# Designing a minibinder against a DUF4258 domain-containing protein

The target was a DUF4258 domain-containing protein from a Chloroflexota bacterium.

Target sequence: MELDYSDHALFRMRRRLISAESVEAVVDAPGLRVPDRNDPTIERFFGRYSLDDDRVLRVAVNTTASPWRIVTVFFDHRMRGRL

Starting binder: DKLLNFKTPEELKKWLEKGVPEFLGIPVKEVKNVKPENETKYSATIRVKLSSGKEIDVDKLIEFKVGESKLIKQIKNDIEEAILEN

Computed backbone of the complex, before any changes:
């Protein structure tokens, strides 16, 4: 899957040590995928960061862009252990 | 809408210290690590105090030239993300 990354997302990925591989895995096979409440072009993708890690990665994706654009990425504390 | 032009890291730091509490009603405890990140943007770390009393750090890329309303909205969104992250 080809993805386009915003500067904001890349900056957060660098500061949080989040690999593009992990983002791609979550986007490809999310544990939860829901529309954004405020921006109809955005969907929120949630998935575990890794098999050994209960942290949940939250990825905001513009699915109306071609290729899909990663808008932001962070670990969602409230979702930890729930996926 | 007012166009901001941060010619130095110090100008950005001063705006963040004053503008964040003024426009968002969120106290700023510290602004640090303000430096050019590339040819068009600074990076900065903003320590804010939440209503719970918890302090969190928000790392952000900020354009040298940016609309004031746009910057305020971006910072608000980043604080909300940091709350979810912490």

Every structure and binding outcome here was predicted by computer, and none was measured.

## The strands and helix facing the target's arginines

The binder bearing D59E was predicted to stick to the target about as well as its parent, the starting design, which was kept. On the binder's fifth strand, Asp59 lay against the target's Phe11 and formed a salt bridge with its Arg16. The longer glutamate did both jobs, although the binder's Glu85 lost its bridge to the target's Arg12.

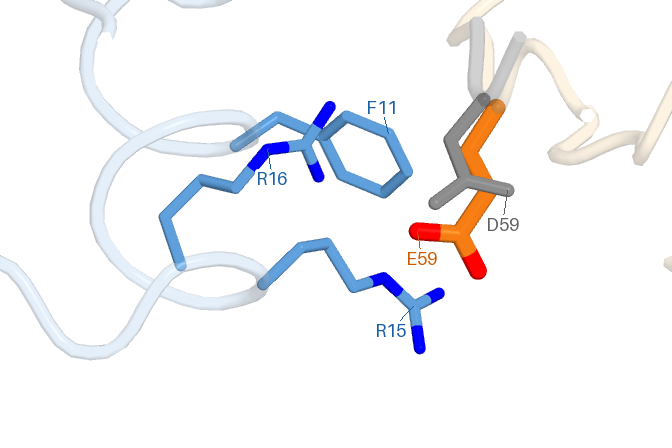
D59E beside the target's Phe11, Arg15 and Arg16, with the old side chain gray, the new one orange and target residues blue. Throughout, dashed lines are the polar contacts of just the one model drawn; the discussion ignores those that don't recur across predictions.

With S43H in place, predicted binding was weaker than the parent's. On the binder's fourth strand, histidine touched the target's Phe11 as serine had, but the binder's Asp59 lost its bridge to the target's Arg16. The larger ring may have disturbed its neighbours.

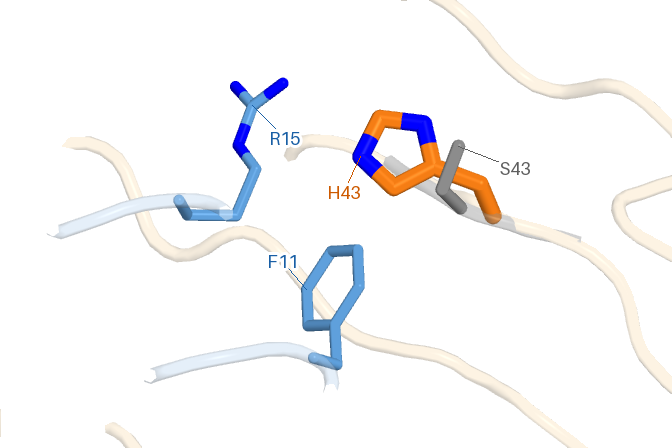
S43H with the target's Phe11 and Arg15.

The variant combining L61W, L84P and E85L performed far worse in the prediction, with no reliable placement on the target. In the parent, Leu61 on the fifth strand had rested against the target's Asp7 and Phe11. On the second helix, Leu84 had made a backbone hydrogen bond to the target's His77, and Glu85 had paired with its Arg12 and Arg16. Added bulk, a helix-breaking proline and a lost charge were all plausible causes.

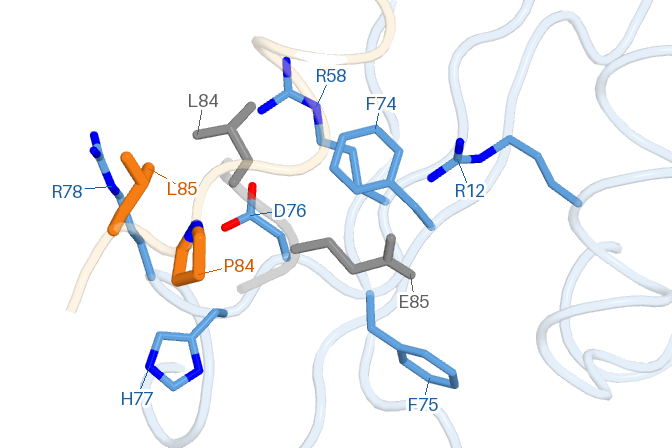
E85L and L84P laid onto the parent's pose, near the target's Arg12, Phe74, His77 and Arg78.

The binder bearing D59Q was expected to hold the target less well than the parent. Glutamine touched and hydrogen-bonded to the target's Arg15, giving up Phe11 and the Arg16 salt bridge. Since the similarly sized glutamate had been tolerated, charge seemed to be what counted here.

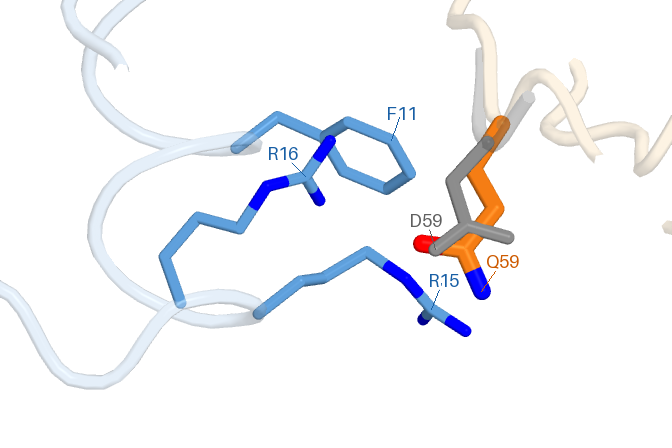
D59Q with the target's Phe11, Arg15 and Arg16.

With E37S, D78E and I83K in place, modelled binding fell far below the parent's. On the binder's second helix, Glu78 gained a hydrogen bond to the target's His8 and a salt bridge to its Arg12, while Lys83 lost isoleucine's faint contact with the target's Arg78. On the third strand, Ser37 gave up glutamate's bridge to the target's Arg15. Whatever the new bonds offered, it was apparently outweighed.

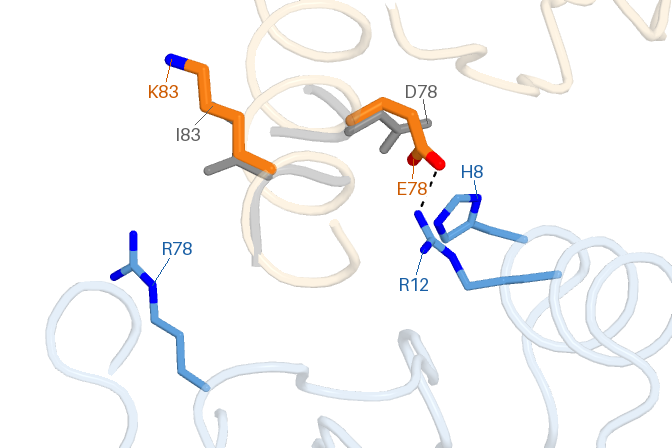
D78E and I83K with the target's His8, Arg12 and Arg78.

The E85I variant performed far worse than the parent in the prediction. Isoleucine still met the target's Phe74, but could not replace glutamate's salt bridges to Arg12 and Arg16, and the binder's Asp59 lost Arg16 too. This suggested that the arginines needed an acidic partner, and that hydrophobic contact was no substitute.

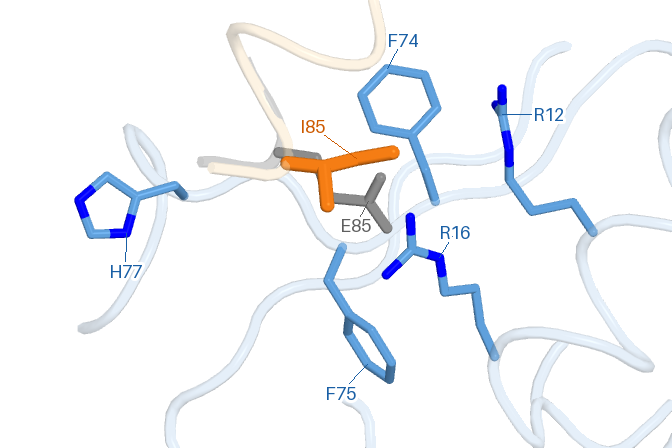
E85I among the target's Arg12, Arg16 and Phe74.

The binder bearing E37D, L61F and E81Q was predicted to bind far worse, and its position on the target was uncertain. The parent's Glu81, on the second helix, had bridged to the target's Arg12, hydrogen-bonded to Thr72 and leaned on Phe74. This step removed that charge while shortening one strand residue and enlarging another, so no single mutation could be blamed.

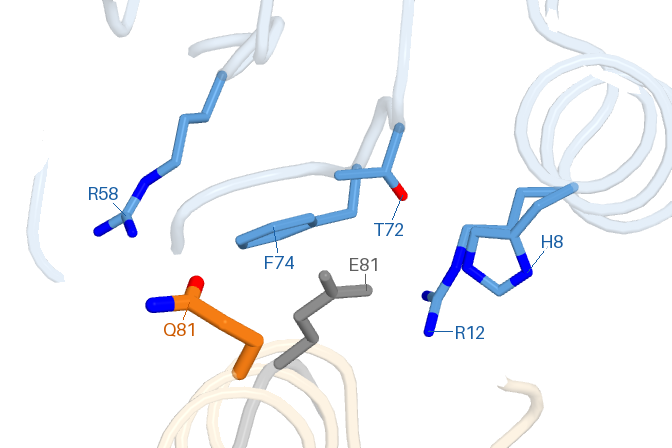
E81Q near the target's His8, Arg12, Thr72 and Phe74.

With D59K, K60M and L61I together on the fifth strand, computed binding was far poorer, again without a dependable arrangement. The binder's Lys60 had only grazed the target's Phe11, whereas both its neighbours had sat against it. Putting lysine where aspartate had paired with the target's Arg16 probably brought repulsion, though the other mutations may have contributed.

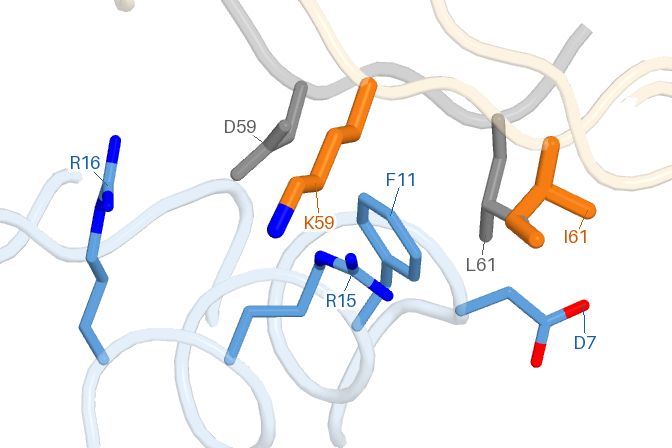
D59K and L61I near the target's Asp7, Phe11, Arg15 and Arg16.

The variant with S43E, L61F and D78H also performed far worse in the prediction. The binder's Glu43 gained a salt bridge to the target's Arg15, and its His78 hydrogen-bonded to the target's His8. Its Phe61 kept contact with the target's Phe11 but lost Asp7. Once again, new polar contacts did not add up to a better design.

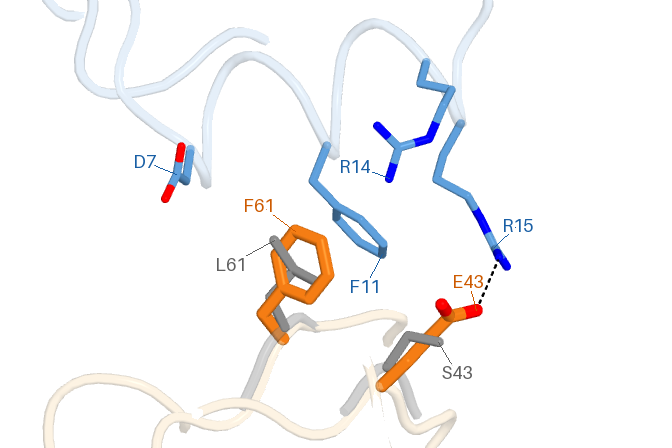
L61F and S43E with the target's Asp7, Phe11, Arg14 and Arg15.

## The first helix and the contacts around the target's Phe11 and Phe74

The binder bearing L12A was predicted to stick better than the parent, and became the new parent. Neither leucine nor alanine at this site on the binder's first helix made lasting contact with the target. Elsewhere, the binder's Glu37 settled against the target's Phe11. A small adjustment of the fold was possible, but the contacts gave no direct explanation.

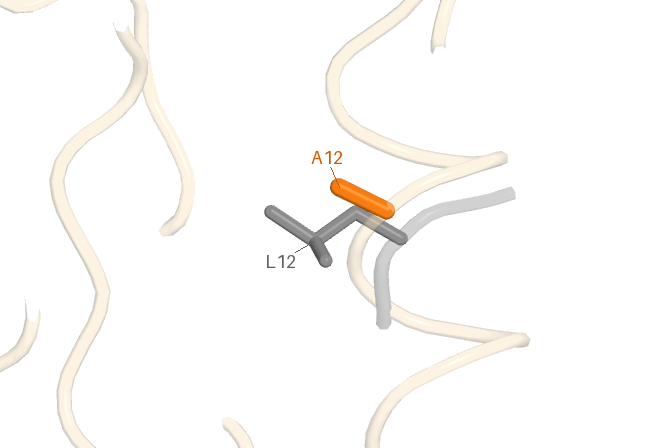
L12A, with no target residue close enough to be drawn.

With E81D in place, predicted binding was far worse than the new parent's, and the complex had no trustworthy geometry. The parent's Glu81 had hydrogen-bonded to the target's His8 and Thr72, bridged to Arg12 and touched Phe74. Aspartate kept the charge but was one carbon shorter, so reach appeared to matter here.

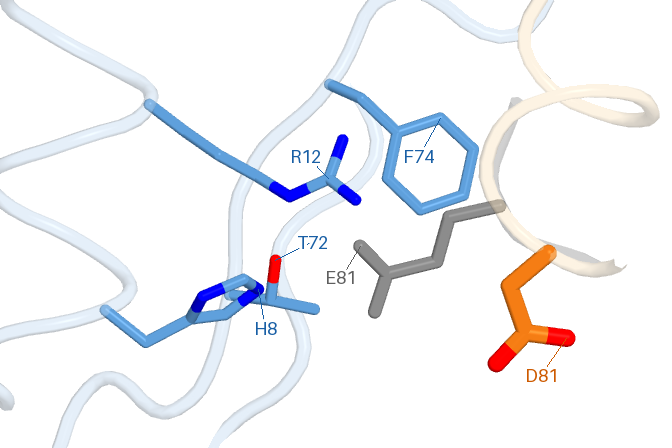
E81D near the target's His8, Arg12, Thr72 and Phe74.

The variant combining K41N, L61F and D78N performed far worse in the model. On the binder's fourth strand, Lys41 had formed a salt bridge with the target's Asp7, which asparagine abandoned. The binder's Phe61 kept leucine's partners, and its Asn78 brushed the target's His8 as aspartate had. The missing bridge was a reasonable suspect, though it was never tested alone.

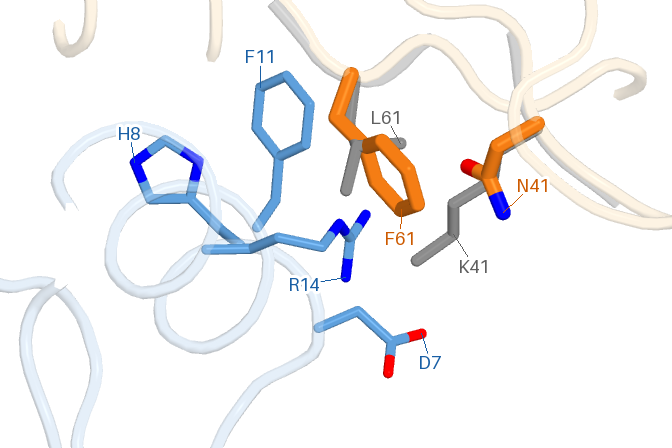
L61F and K41N with the target's Asp7, His8, Phe11 and Arg14.

The binder bearing E22K, K60S and L84Y was predicted to hold the target better, and all three mutations passed into the next parent. The binder's Tyr84 kept the contact with the target's Phe74 and the backbone bond to His77, and also lay against Arg78, as suits an aromatic ring. Like the residues they replaced, Lys22 on the first helix stayed clear of the target and Ser60 only skimmed its Phe11. Tyrosine offered the most visible explanation, but its share was not isolated.

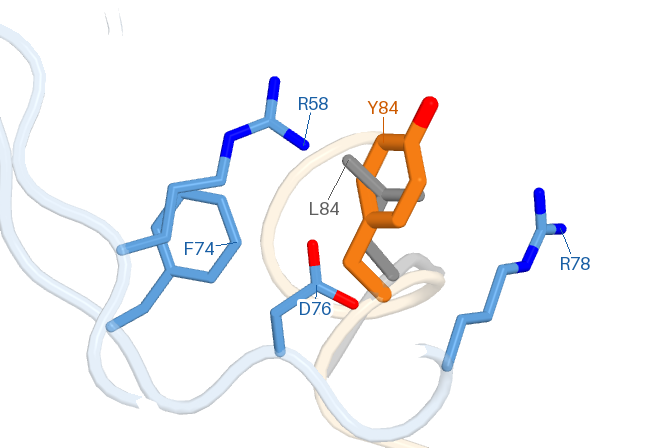
L84Y with the target's Arg58, Phe74, Asp76 and Arg78.

With E85Y in place, computed binding dropped far below this parent's, and no convincing complex emerged. Tyrosine could not supply the charge with which the binder's Glu85 had engaged the target's Arg12 and Arg16. As with isoleucine, losing the acid was the likely problem.

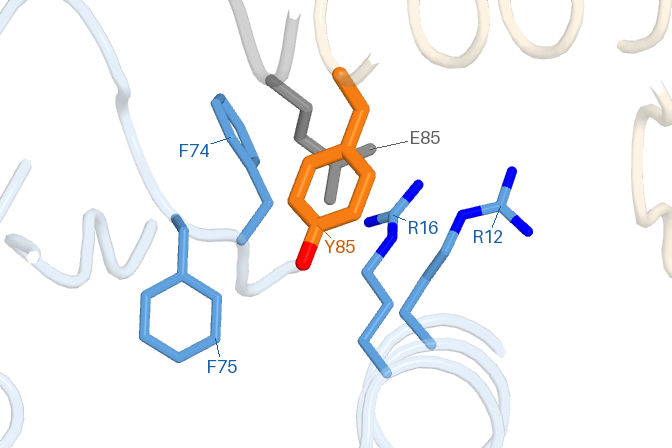
E85Y near the target's Arg12, Arg16 and Phe74.

## The sheet across the target's Phe11

The variant with E37Y, S43P and Y84L performed worse than the parent in the prediction. By then, the parent's Glu37 bridged to the target's Arg14, and its Ser43 hydrogen-bonded to Arg15. Tyrosine and proline both kept touching the target's Phe11 but lost those polar links. Returning to leucine at binder position 84 also lost the target's Arg78, so the cost could not be divided among the mutations.

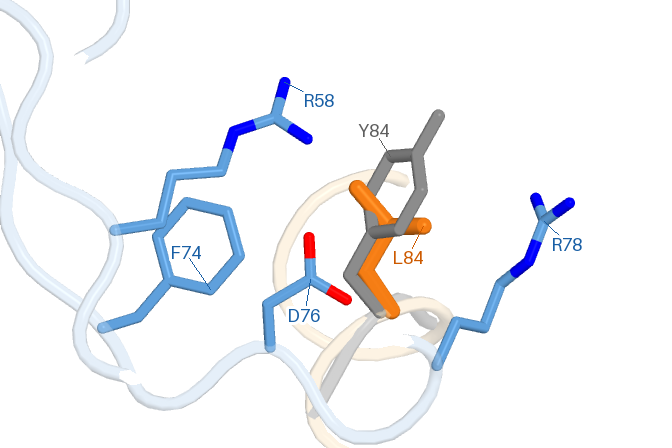
Y84L with the target's Arg58, Phe74, Asp76 and Arg78.

The binder bearing E37Q was expected to stick less well than the parent. Glutamine lost the salt bridge to the target's Arg14 and only just reached Phe11. Because the shape had hardly changed, this step pointed to the value of a negative charge on the third strand.

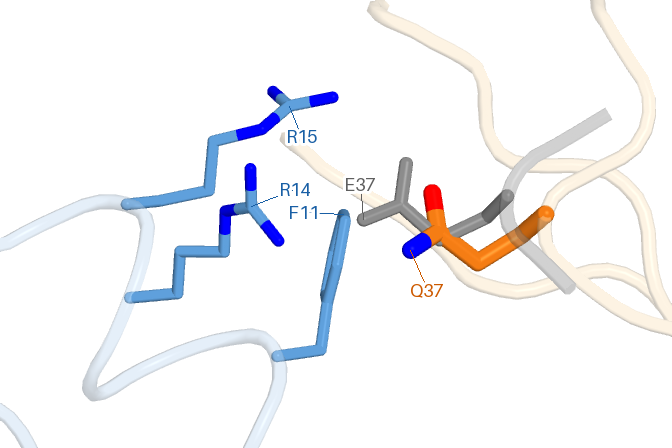
E37Q with the target's Phe11, Arg14 and Arg15.

With E37L, E39K and N86Q in place, modelled binding was weaker than the parent's. The binder's Leu37 lost the bridge to the target's Arg14 and most of the contact with Phe11. In the binder's loops, position 39 still made no lasting contact, and position 86 still just grazed the target's His77. The result fitted a need for acid at position 37, although the binder's Ser43 also lost its bond to the target's Arg15.

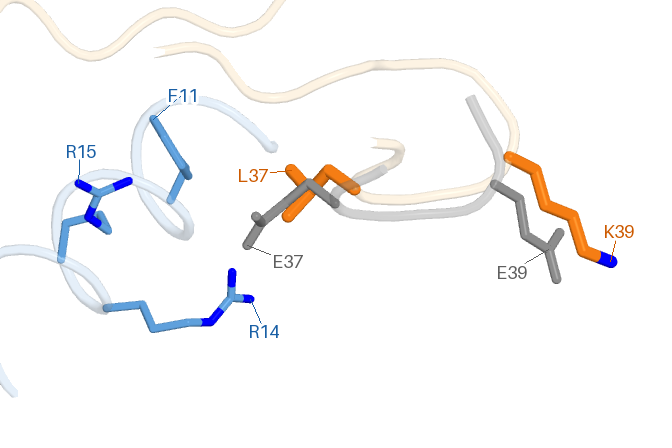
E37L and E39K with the target's Phe11, Arg14 and Arg15.

On its own, the L61F variant performed far worse than the parent in the prediction. Phenylalanine met the target's Asp7 and Phe11 just as leucine had, so the contacts did not explain the drop. The rigid ring may simply have fitted poorly, and may also have burdened the three earlier combinations that contained it.

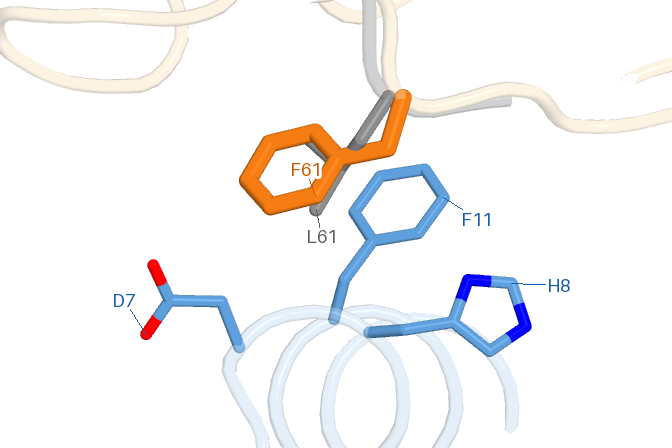
L61F with the target's Asp7, His8 and Phe11.

The binder bearing D59F was predicted to bind far worse, and could not be placed with any certainty. The parent's Asp59 had touched the target's Phe11 while bridging to both Arg15 and Arg16. A bulky, neutral ring presumably left those arginines without their partner, consistent with the earlier preference for an acid.

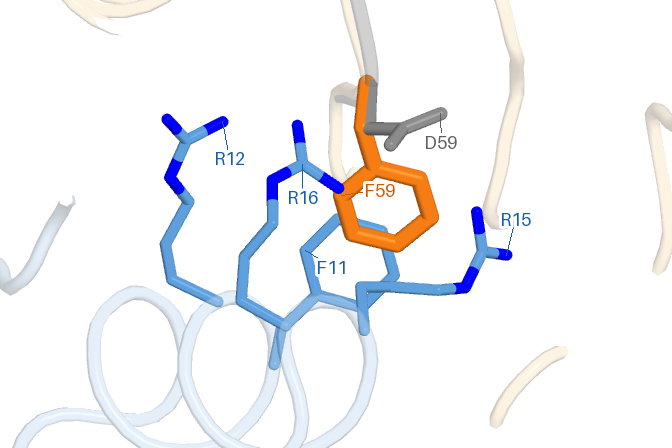
D59F laid onto the parent's pose, near the target's Phe11, Arg12, Arg15 and Arg16.

## What this target wants from a binder

The best design carried L12A, E22K, K60S and L84Y. It was predicted to bind far better than the starting design, with a confidently modelled interface.

Final binder: DKLLNFKTPEEAKKWLEKGVPKFLGIPVKEVKNVKPENETKYSATIRVKLSSGKEIDVDSLIEFKVGESKLIKQIKNDIEEAIYEN

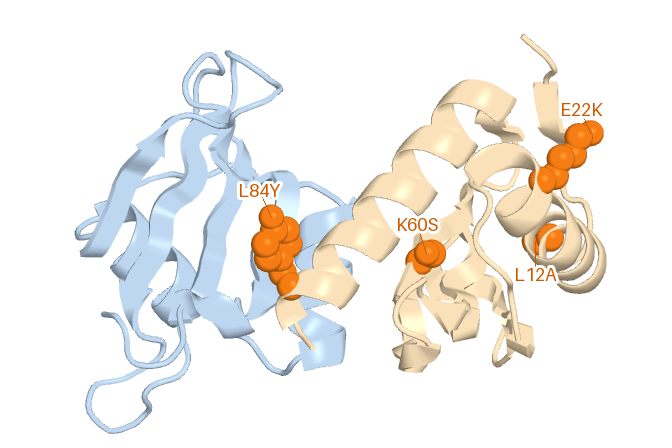
The whole final complex, with the target pale blue, the binder pale orange and the side chains that differ from the start as orange spheres.

Above all, the predictions favored acidic side chains facing the target's arginines. Binder position 37 preferred glutamate beside the target's Arg14, position 59 accepted aspartate or glutamate near Arg15 and Arg16, and position 85 preferred glutamate against Arg12 and Arg16. Position 81 needed glutamate's length, apparently to reach the target's His8, Arg12 and Thr72.

Around the target's Phe11, the predictions favored modest side chains, with serine at binder position 43 and leucine at 61. The best design also kept Lys41 opposite the target's Asp7 and placed Tyr84 against its Phe74 and Arg78, although neither was tested in isolation. Away from the interface, alanine was favored over leucine at binder position 12.

The changes to avoid, by these predictions, were neutralizing the interface acids, shortening the binder's Glu81, and putting rings at its positions 43, 59, 61 or 85.